# Fitting a nanobody to a greasy helical site on a succinate dehydrogenase subunit

How do you cover a greasy surface without burying the charges scattered around it? That is the problem at this site on the succinate dehydrogenase flavoprotein subunit from Rhodobacterales (the sequence may be just one domain). Its helices and loops mix leucines, valines and isoleucines with several arginines and a glutamate. All structures and binding outcomes here are computed, not measured.

Target sequence: MTLISRHKIPALALVAGLVLAACSPQAQDRIARDAARSTVNRVVTDRFPGVPVEPAINCIIDNASATQIYALAGDSVTGPTESTVEIVRDIVSKRETLTCLAAEGLPALIR

Starting nanobody: DVQLQASGGGSVQAGGSLRLSCVASQNPDGFVAVGWYRQVPGSQRERVALILLDDISYAGSVEGRFTISRDNAKNSIYLQMNNLKPEDSAVYYCRAVNLGDYWGQGTQVTVSS

This is the structural model for those sequences.
Amino acid sequence: MTLISRHKIPALALVAGLVLAACSPQAQDRIARDAARSTVNRVVTDRFPGVPVEPAINCIIDNASATQIYALAGDSVTGPTESTVEIVRDIVSKRETLTCLAAEGLPALIR
Amino acid sequence: DVQLQASGGGSVQAGGSLRLSCVASQNPDGFVAVGWYRQVPGSQRERVALILLDDISYAGSVEGRFTISRDNAKNSIYLQMNNLKPEDSAVYYCRAVNLGDYWGQGTQVTVSS
Repeated sequence: MTLISRHKIPALALVAGLVLAACSPQAQDRIARDAARSTVNRVVTDRFPGVPVEPAINCIIDNASATQIYALAGDSVTGPTESTVEIVRDIVSKRETLTCLAAEGLPALIR
Repeated sequence: DVQLQASGGGSVQAGGSLRLSCVASQNPDGFVAVGWYRQVPGSQRERVALILLDDISYAGSVEGRFTISRDNAKNSIYLQMNNLKPEDSAVYYCRAVNLGDYWGQGTQVTVSS
């Protein structure tokens, strides 16, 4: 009997679609990191000309806290502000980030 | 953004001492490198002393006489200069590097015979 299938299948498909669209924590983290990379790219390009952009972005993203990643991700739509630059400065000031930057060749700029 | 203010220069007789100071607008531990450079008119700026992360290095001409340090509580970078020689006369600049490359305005050191 096909009548039951029509009404229940559309409702089940919508519920299943919503559940499948609910991203896993790993997928949400990847999305947030990608958006945060876009924000950091803008900050580095706009405020720090001459820096090797890709290594700087990698060092910043790899050493940002989850809270910092989500804040940077939120700024990807509206563009970076002074508070965005402060977040990047805070991440850069971490010992782990400084070690990453040194390993990526920023010491060559210190000659 | 980041600002560096150098001070402590002056005139001193050979064999004397001076202490240069550089006040930063942020904690010096937040830089990959901090250092002191010097320049005589008509010459290239030369590195005198550098703290790269925790590794300290000096130009050979000043090793044993000069000491670089930092004081995070005062946001300051210092250069203690002992047993000064006339060839140490120059404008001394502090430098700090992270993503940006920042220089102080310089302070004149004059060592007379």

Numbering runs sequentially along each chain, not by an antibody scheme. Swaps are always in the binder, and each variant is compared with the running best it is made from.

## 1. P28V/L99I

In CDR1, Pro28 has no steady target contact, while Leu99 in CDR3 rests against target Phe48, Val92 and Leu101. The variant is a better predicted binder and becomes the running best, so both swaps carry forward.

Ile99 keeps those partners and adds target Val51, and binder Leu53 picks up target Thr99. Isoleucine's earlier branch may suit this hydrophobic cluster. Val28 stays clear of the target but could affect loop shape, so neither swap gets sole credit.

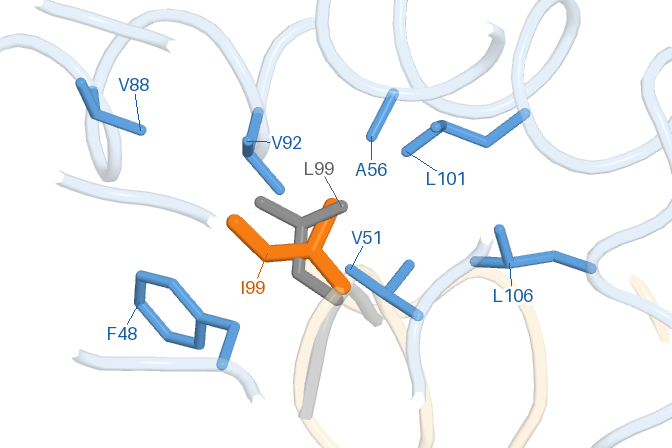
L99I among target Phe48, Val51, Val92 and Leu101, with the old side chain gray, the new one orange and target residues blue. The close-ups each come from a single predicted structure, whose polar contacts are dashed; the text goes by what most predictions agree on, which may be fewer bonds.

## 2. G30M/D54G

Gly30 in CDR1 grazes target Ser93 and Leu98, and Asp54 in CDR2 forms a salt bridge with target Arg95. The result is a much poorer predicted binder.

No reliable pose emerges, so there are no new contacts to read. Deleting the acid rules out that salt bridge, and methionine may crowd a spot where glycine fits.

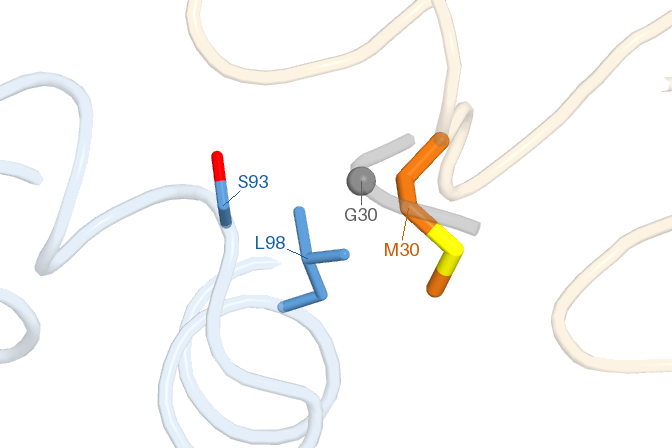
G30M beside target Ser93 and Leu98.

## 3. D29N/I99L

CDR1's Asp29 only brushes target Ser93 and Leu98, whereas Ile99 sits against target Phe48, Val51, Val92 and Leu101. Together the swaps give a poorer predicted binder.

Asn29 makes the same faint contacts. Leu99 loses target Val51, and binder Leu53 loses target Thr99, reversing the earlier gains. Thinner packing is a plausible cause, though the missing charge at 29 could contribute.

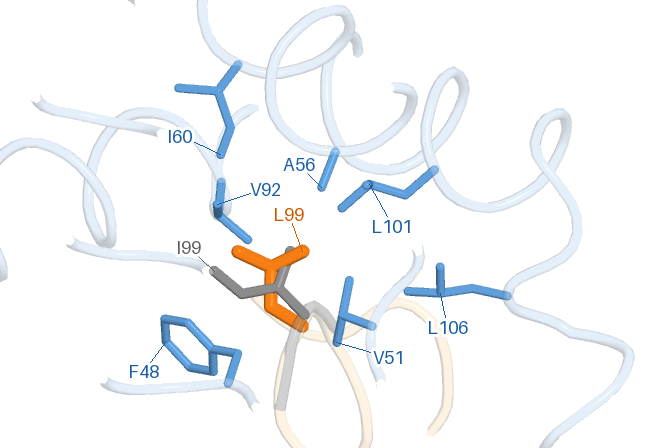
I99L with target Phe48, Val51, Val92 and Leu101.

## 4. V32Y/L50V

Val32 in CDR1 lies on target Leu98, Leu101 and Ala102, and Leu50 in CDR2 meets target Ile110. This pair makes a far poorer predicted binder.

Tyr32 extends to target Leu106 and Ile110 as well. Val50 hardly reaches that isoleucine, which binder Leu52 now contacts. Touching more residues need not mean fitting them: a rigid ring with a hydroxyl may sit badly on this aliphatic surface.

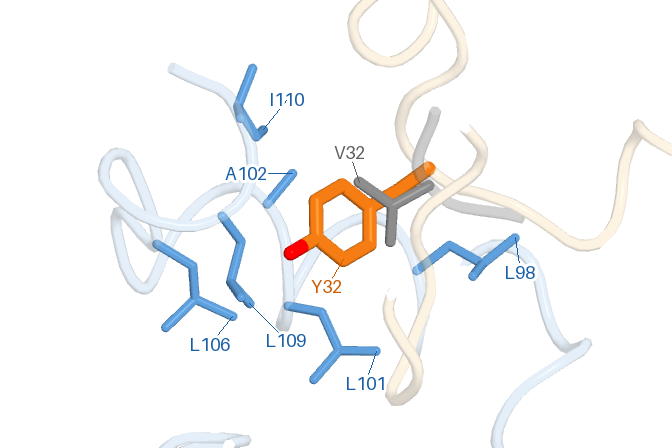
V32Y against target Leu98, Leu101, Ala102, Leu106 and Ile110.

## 5. D54T/V97I

Asp54 pairs with target Arg95, and CDR3's Val97 leans on target Leu109 and Ile110. Again the variant is a much poorer predicted binder.

Thr54 finds no steady partner, and Ile97, although larger, merely skims target Leu106 and Leu109. Binder Leu53 also leaves target Thr99. Losing a charge pair and a hydrophobic contact together probably explains the drop.

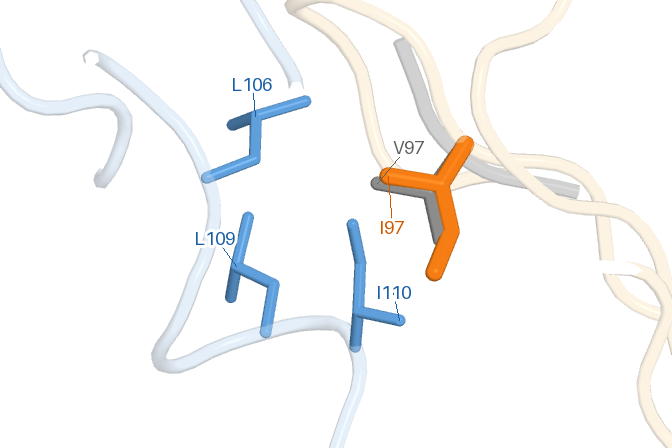
V97I near target Leu106, Leu109 and Ile110.

## 6. L50I/Y102H

Leu50 contacts target Ile110, while Tyr102 in CDR3 lightly touches target Phe48 and Arg89. These modest-looking swaps yield a far poorer predicted binder.

The model cannot place it with confidence, and the old contacts do not explain so large an effect.

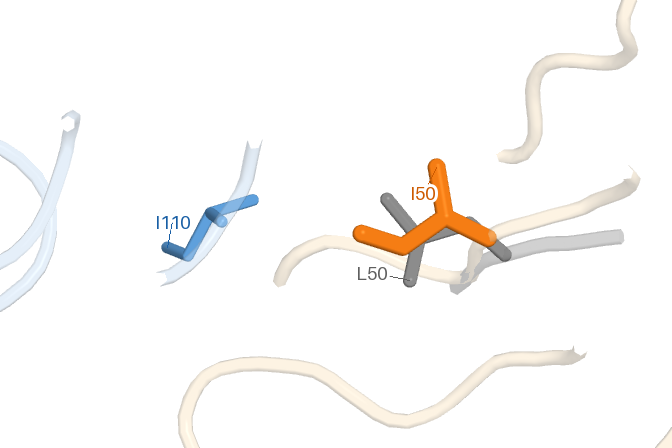
L50I next to target Ile110.

## 7. A33V/D101S

Ala33 in CDR1 sits against target Ile110, and Asp101 in CDR3 has no lasting target contact. What comes out is a poorer predicted binder.

Val33 keeps the same partner and Ser101 gains none, but binder Leu53 loses target Thr99. The extra bulk may nudge the loops, or the aspartate may support CDR3 from within.

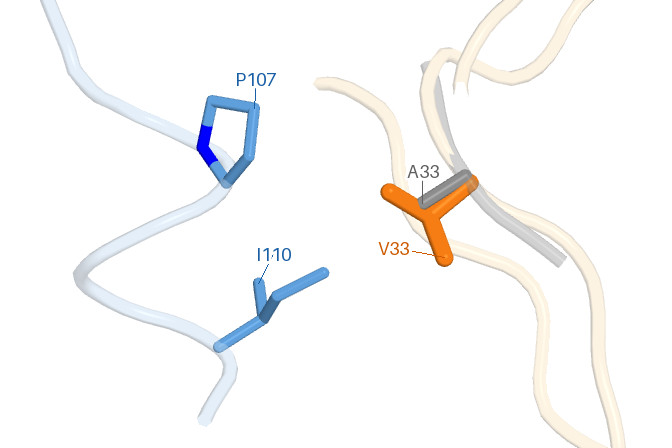
A33V beside target Pro107 and Ile110.

## 8. V32L/L52V

Val32 covers target Leu98, Leu101 and Ala102, while CDR2's Leu52 only just reaches target Ile110. This variant is a far better predicted binder, and both swaps join the running best.

Leu32 shifts along the surface to target Ala102, Leu106 and Pro107, and Val52 also settles on that proline. Lengthening one side chain while shortening the other may let both fit around it, though their contributions cannot be separated. Binder Leu53 gives up target Thr99 and Ala102, so those contacts appear dispensable.

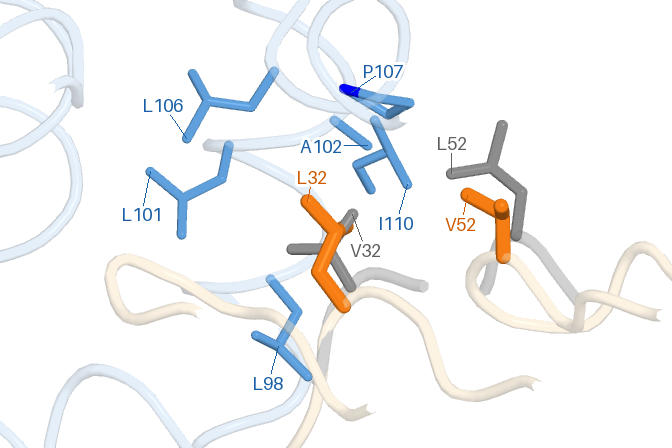
V32L/L52V around target Leu98, Ala102, Leu106, Pro107 and Ile110.

## 9. R95Y/Y102H

In CDR3, the binder's own Arg95 grazes target Ile110 and Arg111, and Tyr102 grazes target Phe48 and Arg89. Replacing both gives a much poorer predicted binder.

The nanobody docks differently, with Tyr95 against target Arg95 and His102 lacking a steady partner. One or both original residues may help hold CDR3 in shape despite their slight contacts.

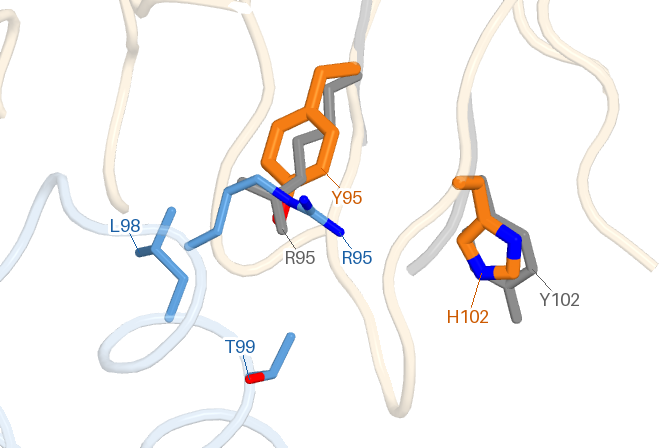
R95Y/Y102H near target Arg95, Leu98 and Thr99, with the old binder laid onto the new pose.

## 10. V52R/N98D

Val52 rests on target Pro107, and CDR3's Asn98 on target Val92. The doubly charged variant is a far poorer predicted binder.

Arg52 keeps the proline and hydrogen-bonds to the backbone of target Ile110. Asp98 forms a salt bridge with target Arg89, and binder Asp1 forms one with target Arg47. However, binder Leu32 slides from target Ala102, Leu106 and Pro107 back to Leu98 and Leu101. The new polar links apparently fail to repay the disturbed packing and the cost of stripping water from charges.

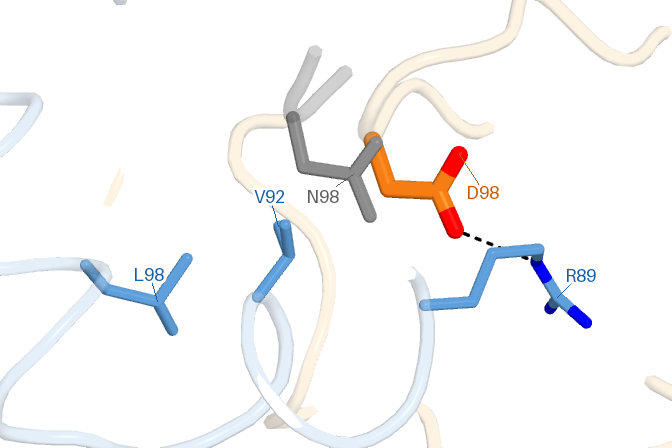
N98D with target Arg89, Val92 and Leu98.

## 11. G30Y/I99L

Gly30 skims target Val92, Ser93 and Leu98, and Ile99 occupies the cluster of target Phe48, Val51, Val92 and Leu101. The outcome is a poorer predicted binder.

Tyr30 lies against target Ser93, Leu99 retains all its partners, and binder Leu53 regains target Ala102. The contacts do not explain the decline. Losing glycine's backbone freedom is one possibility.

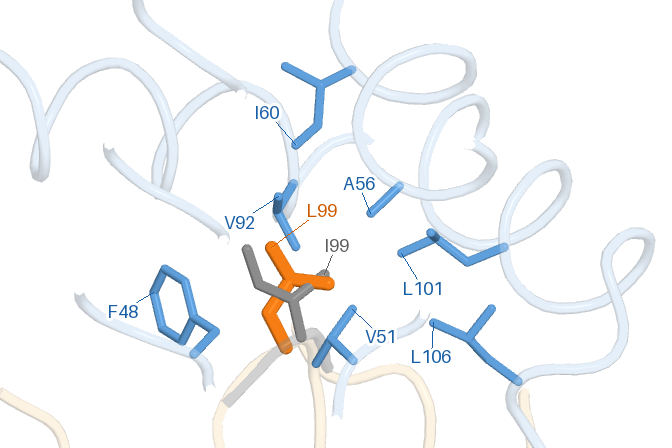
I99L amid target Phe48, Val51, Val92 and Leu101.

## 12. L32Y/I99L

Leu32 sits on target Ala102, Leu106 and Pro107, and Ile99 on the cluster around target Phe48. This combination is a much poorer predicted binder.

Tyr32 moves to target Leu98, Leu101 and Ala102, while Leu99 trades target Val51 for Ile60. Binder Val52 loses target Pro107, framework Tyr37 loses target Arg111, and binder Leu53 shifts from target Arg95 to Thr99 and Ala102. As in variant 4, the ring may be too bulky, here unseating other contacts.

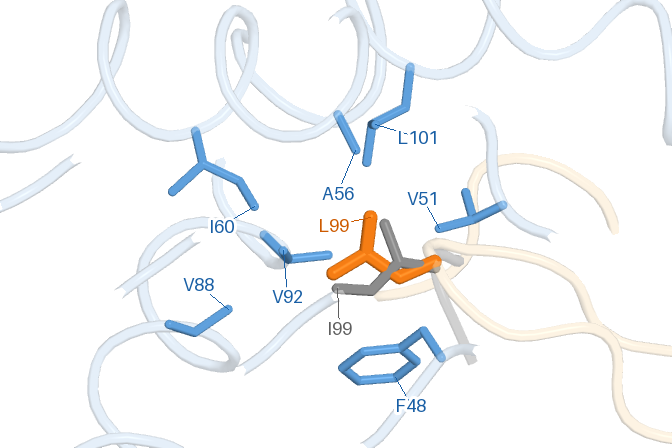
I99L near target Phe48, Val51, Ile60, Val92 and Leu101.

## 13. V52Y/Y102R

Val52 contacts target Pro107, and Tyr102 brushes target Phe48 and Arg89. With both replaced, the nanobody is a far poorer predicted binder.

Tyr52 lands on target Ala102 and Ile110, and binder Leu32 also leaves the proline. Arg102 has no steady partner, and binder Asp1 loses its salt bridge to target Arg89. The ring probably disrupts the fit around the proline, and a new positive charge near that arginine may hurt too.

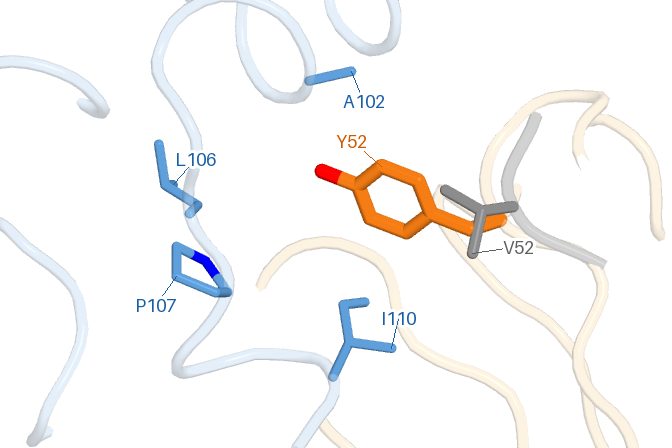
V52Y among target Ala102, Leu106, Pro107 and Ile110.

## 14. F31W/L50I

CDR1's Phe31 makes only glancing contact with target Leu98, as Leu50 now does with target Ile110. The swaps produce a much poorer predicted binder.

Trp31 gains nothing. Ile50 and binder Ala33 press on target Ile110, and binder Arg95 hydrogen-bonds to the backbone of target Leu109, but binder Val52 comes off target Pro107. That may be a bad trade, or the larger ring may distort CDR1.

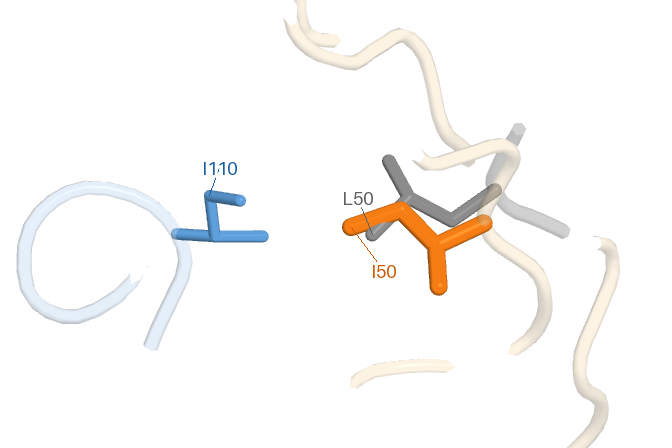
L50I against target Ile110.

## 15. G30N/I99L

Gly30 lies loosely by target Val92, Ser93 and Leu98, while Ile99 meets target Phe48, Val51, Val92 and Leu101. This one is a poorer predicted binder.

Asn30 contacts target Ser93 and Leu99 keeps the whole cluster, but binder Leu53 slips off target Arg95. Every return to Leu99 so far has fared worse, even with target Val51 retained. That suggests a preference for isoleucine's shape, although a second swap is always present.

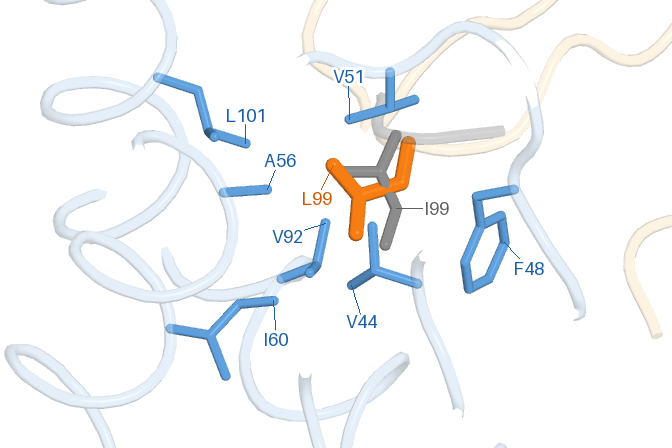
I99L surrounded by target Phe48, Val51, Val92 and Leu101.

## 16. L53H/R95Y

Leu53 in CDR2 lies across target Arg95 and Leu98, and binder Arg95 skims target Ile110 and Arg111. Changing them leaves a far poorer predicted binder.

Its pose is too uncertain to interpret. Polar histidine may be a weak substitute against leucine and the hydrocarbon stem of arginine, but R95Y, seen also in variant 9, could be responsible.

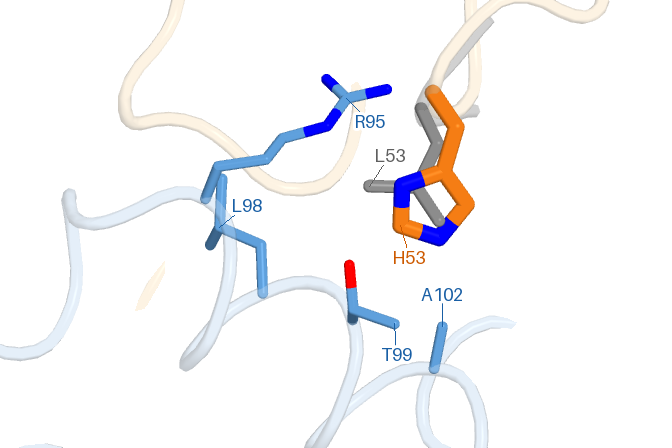
L53H near target Arg95, Leu98, Thr99 and Ala102, with the variant laid onto the earlier design's pose.

## 17. L53Y/D54Q

Leu53 rests on target Arg95 and Leu98, and its neighbor Asp54 pairs with that arginine's charge. The variant is a much poorer predicted binder.

Tyr53 moves to target Thr99 and Ala102, hydrogen-bonding to the threonine. Gln54 has no steady contact, and binder Ile99 loses target Leu101. Giving up both holds on the arginine probably outweighs the new hydrogen bond.

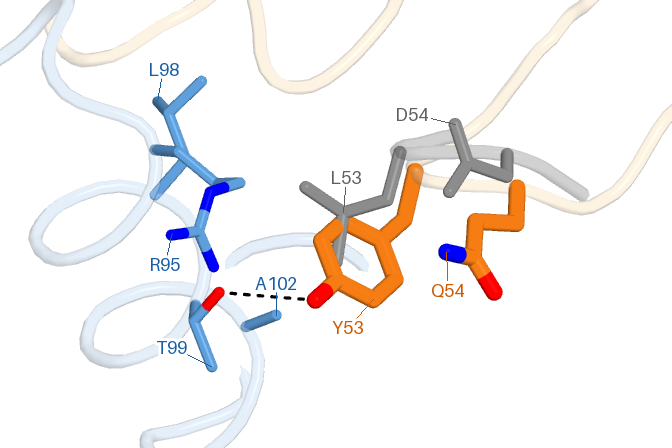
L53Y/D54Q with target Arg95, Leu98, Thr99 and Ala102.

## 18. F31Y/G100A

Phe31 grazes target Leu98, and Gly100 in CDR3 grazes target Phe48. These small additions make a far poorer predicted binder.

Tyr31 remains peripheral. Ala100 now presses on target Phe48 and binder Leu32 adds target Ile110, but binder Ile99 loses target Leu101. The methyl may lever CDR3 out of place, or the hydroxyl may unsettle CDR1.

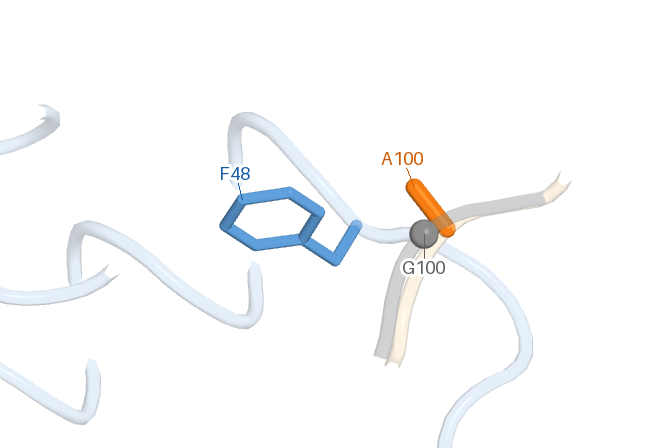
G100A beside target Phe48.

## What this target wants from a binder

The best design is variant 8, carrying P28V/V32L/L52V/L99I. It is a far better predicted binder than the start, with a confidently modelled interface.

Final sequence: DVQLQASGGGSVQAGGSLRLSCVASQNVDGFLAVGWYRQVPGSQRERVALIVLDDISYAGSVEGRFTISRDNAKNSIYLQMNNLKPEDSAVYYCRAVNIGDYWGQGTQVTVSS

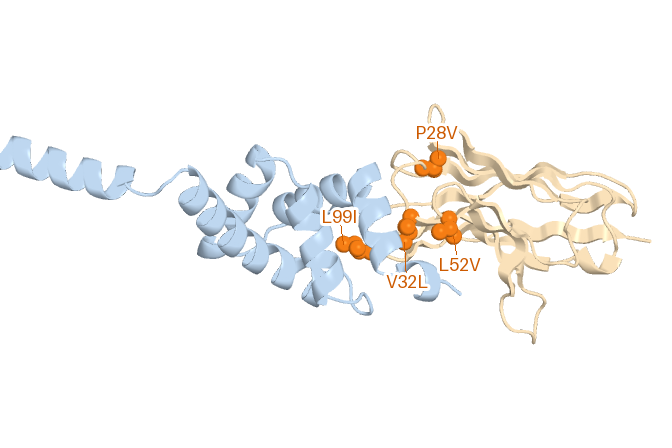
The whole final complex, with the target pale blue, the binder pale orange and side chains that differ from the start shown as orange spheres.

The predictions favor compact aliphatic side chains on the hydrophobic patches. Binder Ile99 fills the cluster of target Phe48, Val51, Val92 and Leu101, with binder Asn98 also on that Val92. Binder Leu32 covers target Ala102, Leu106 and Pro107, binder Val52 shares the proline, and binder Val97 meets target Ile110.

Around the arginines, they favor keeping the existing partners. Binder Leu53 and Asp54 engage the stem and charge of target Arg95, despite the like charge of binder Arg70 nearby. In the framework, Asp1 pairs with target Arg89, and Tyr37 lies against target Arg111 and hydrogen-bonds to its backbone.

They disfavor rings at binder positions 32, 52 and 53, removing the acid at 54, and adding charges at the expense of packing. Variants that replace the lightly touching binder residues Gly30, Phe31, Leu50, Arg95, Gly100 or Tyr102 also fare worse. Because all swaps come in pairs, these preferences are inferences, but the pattern points to close shape matching over extra bulk or extra contacts.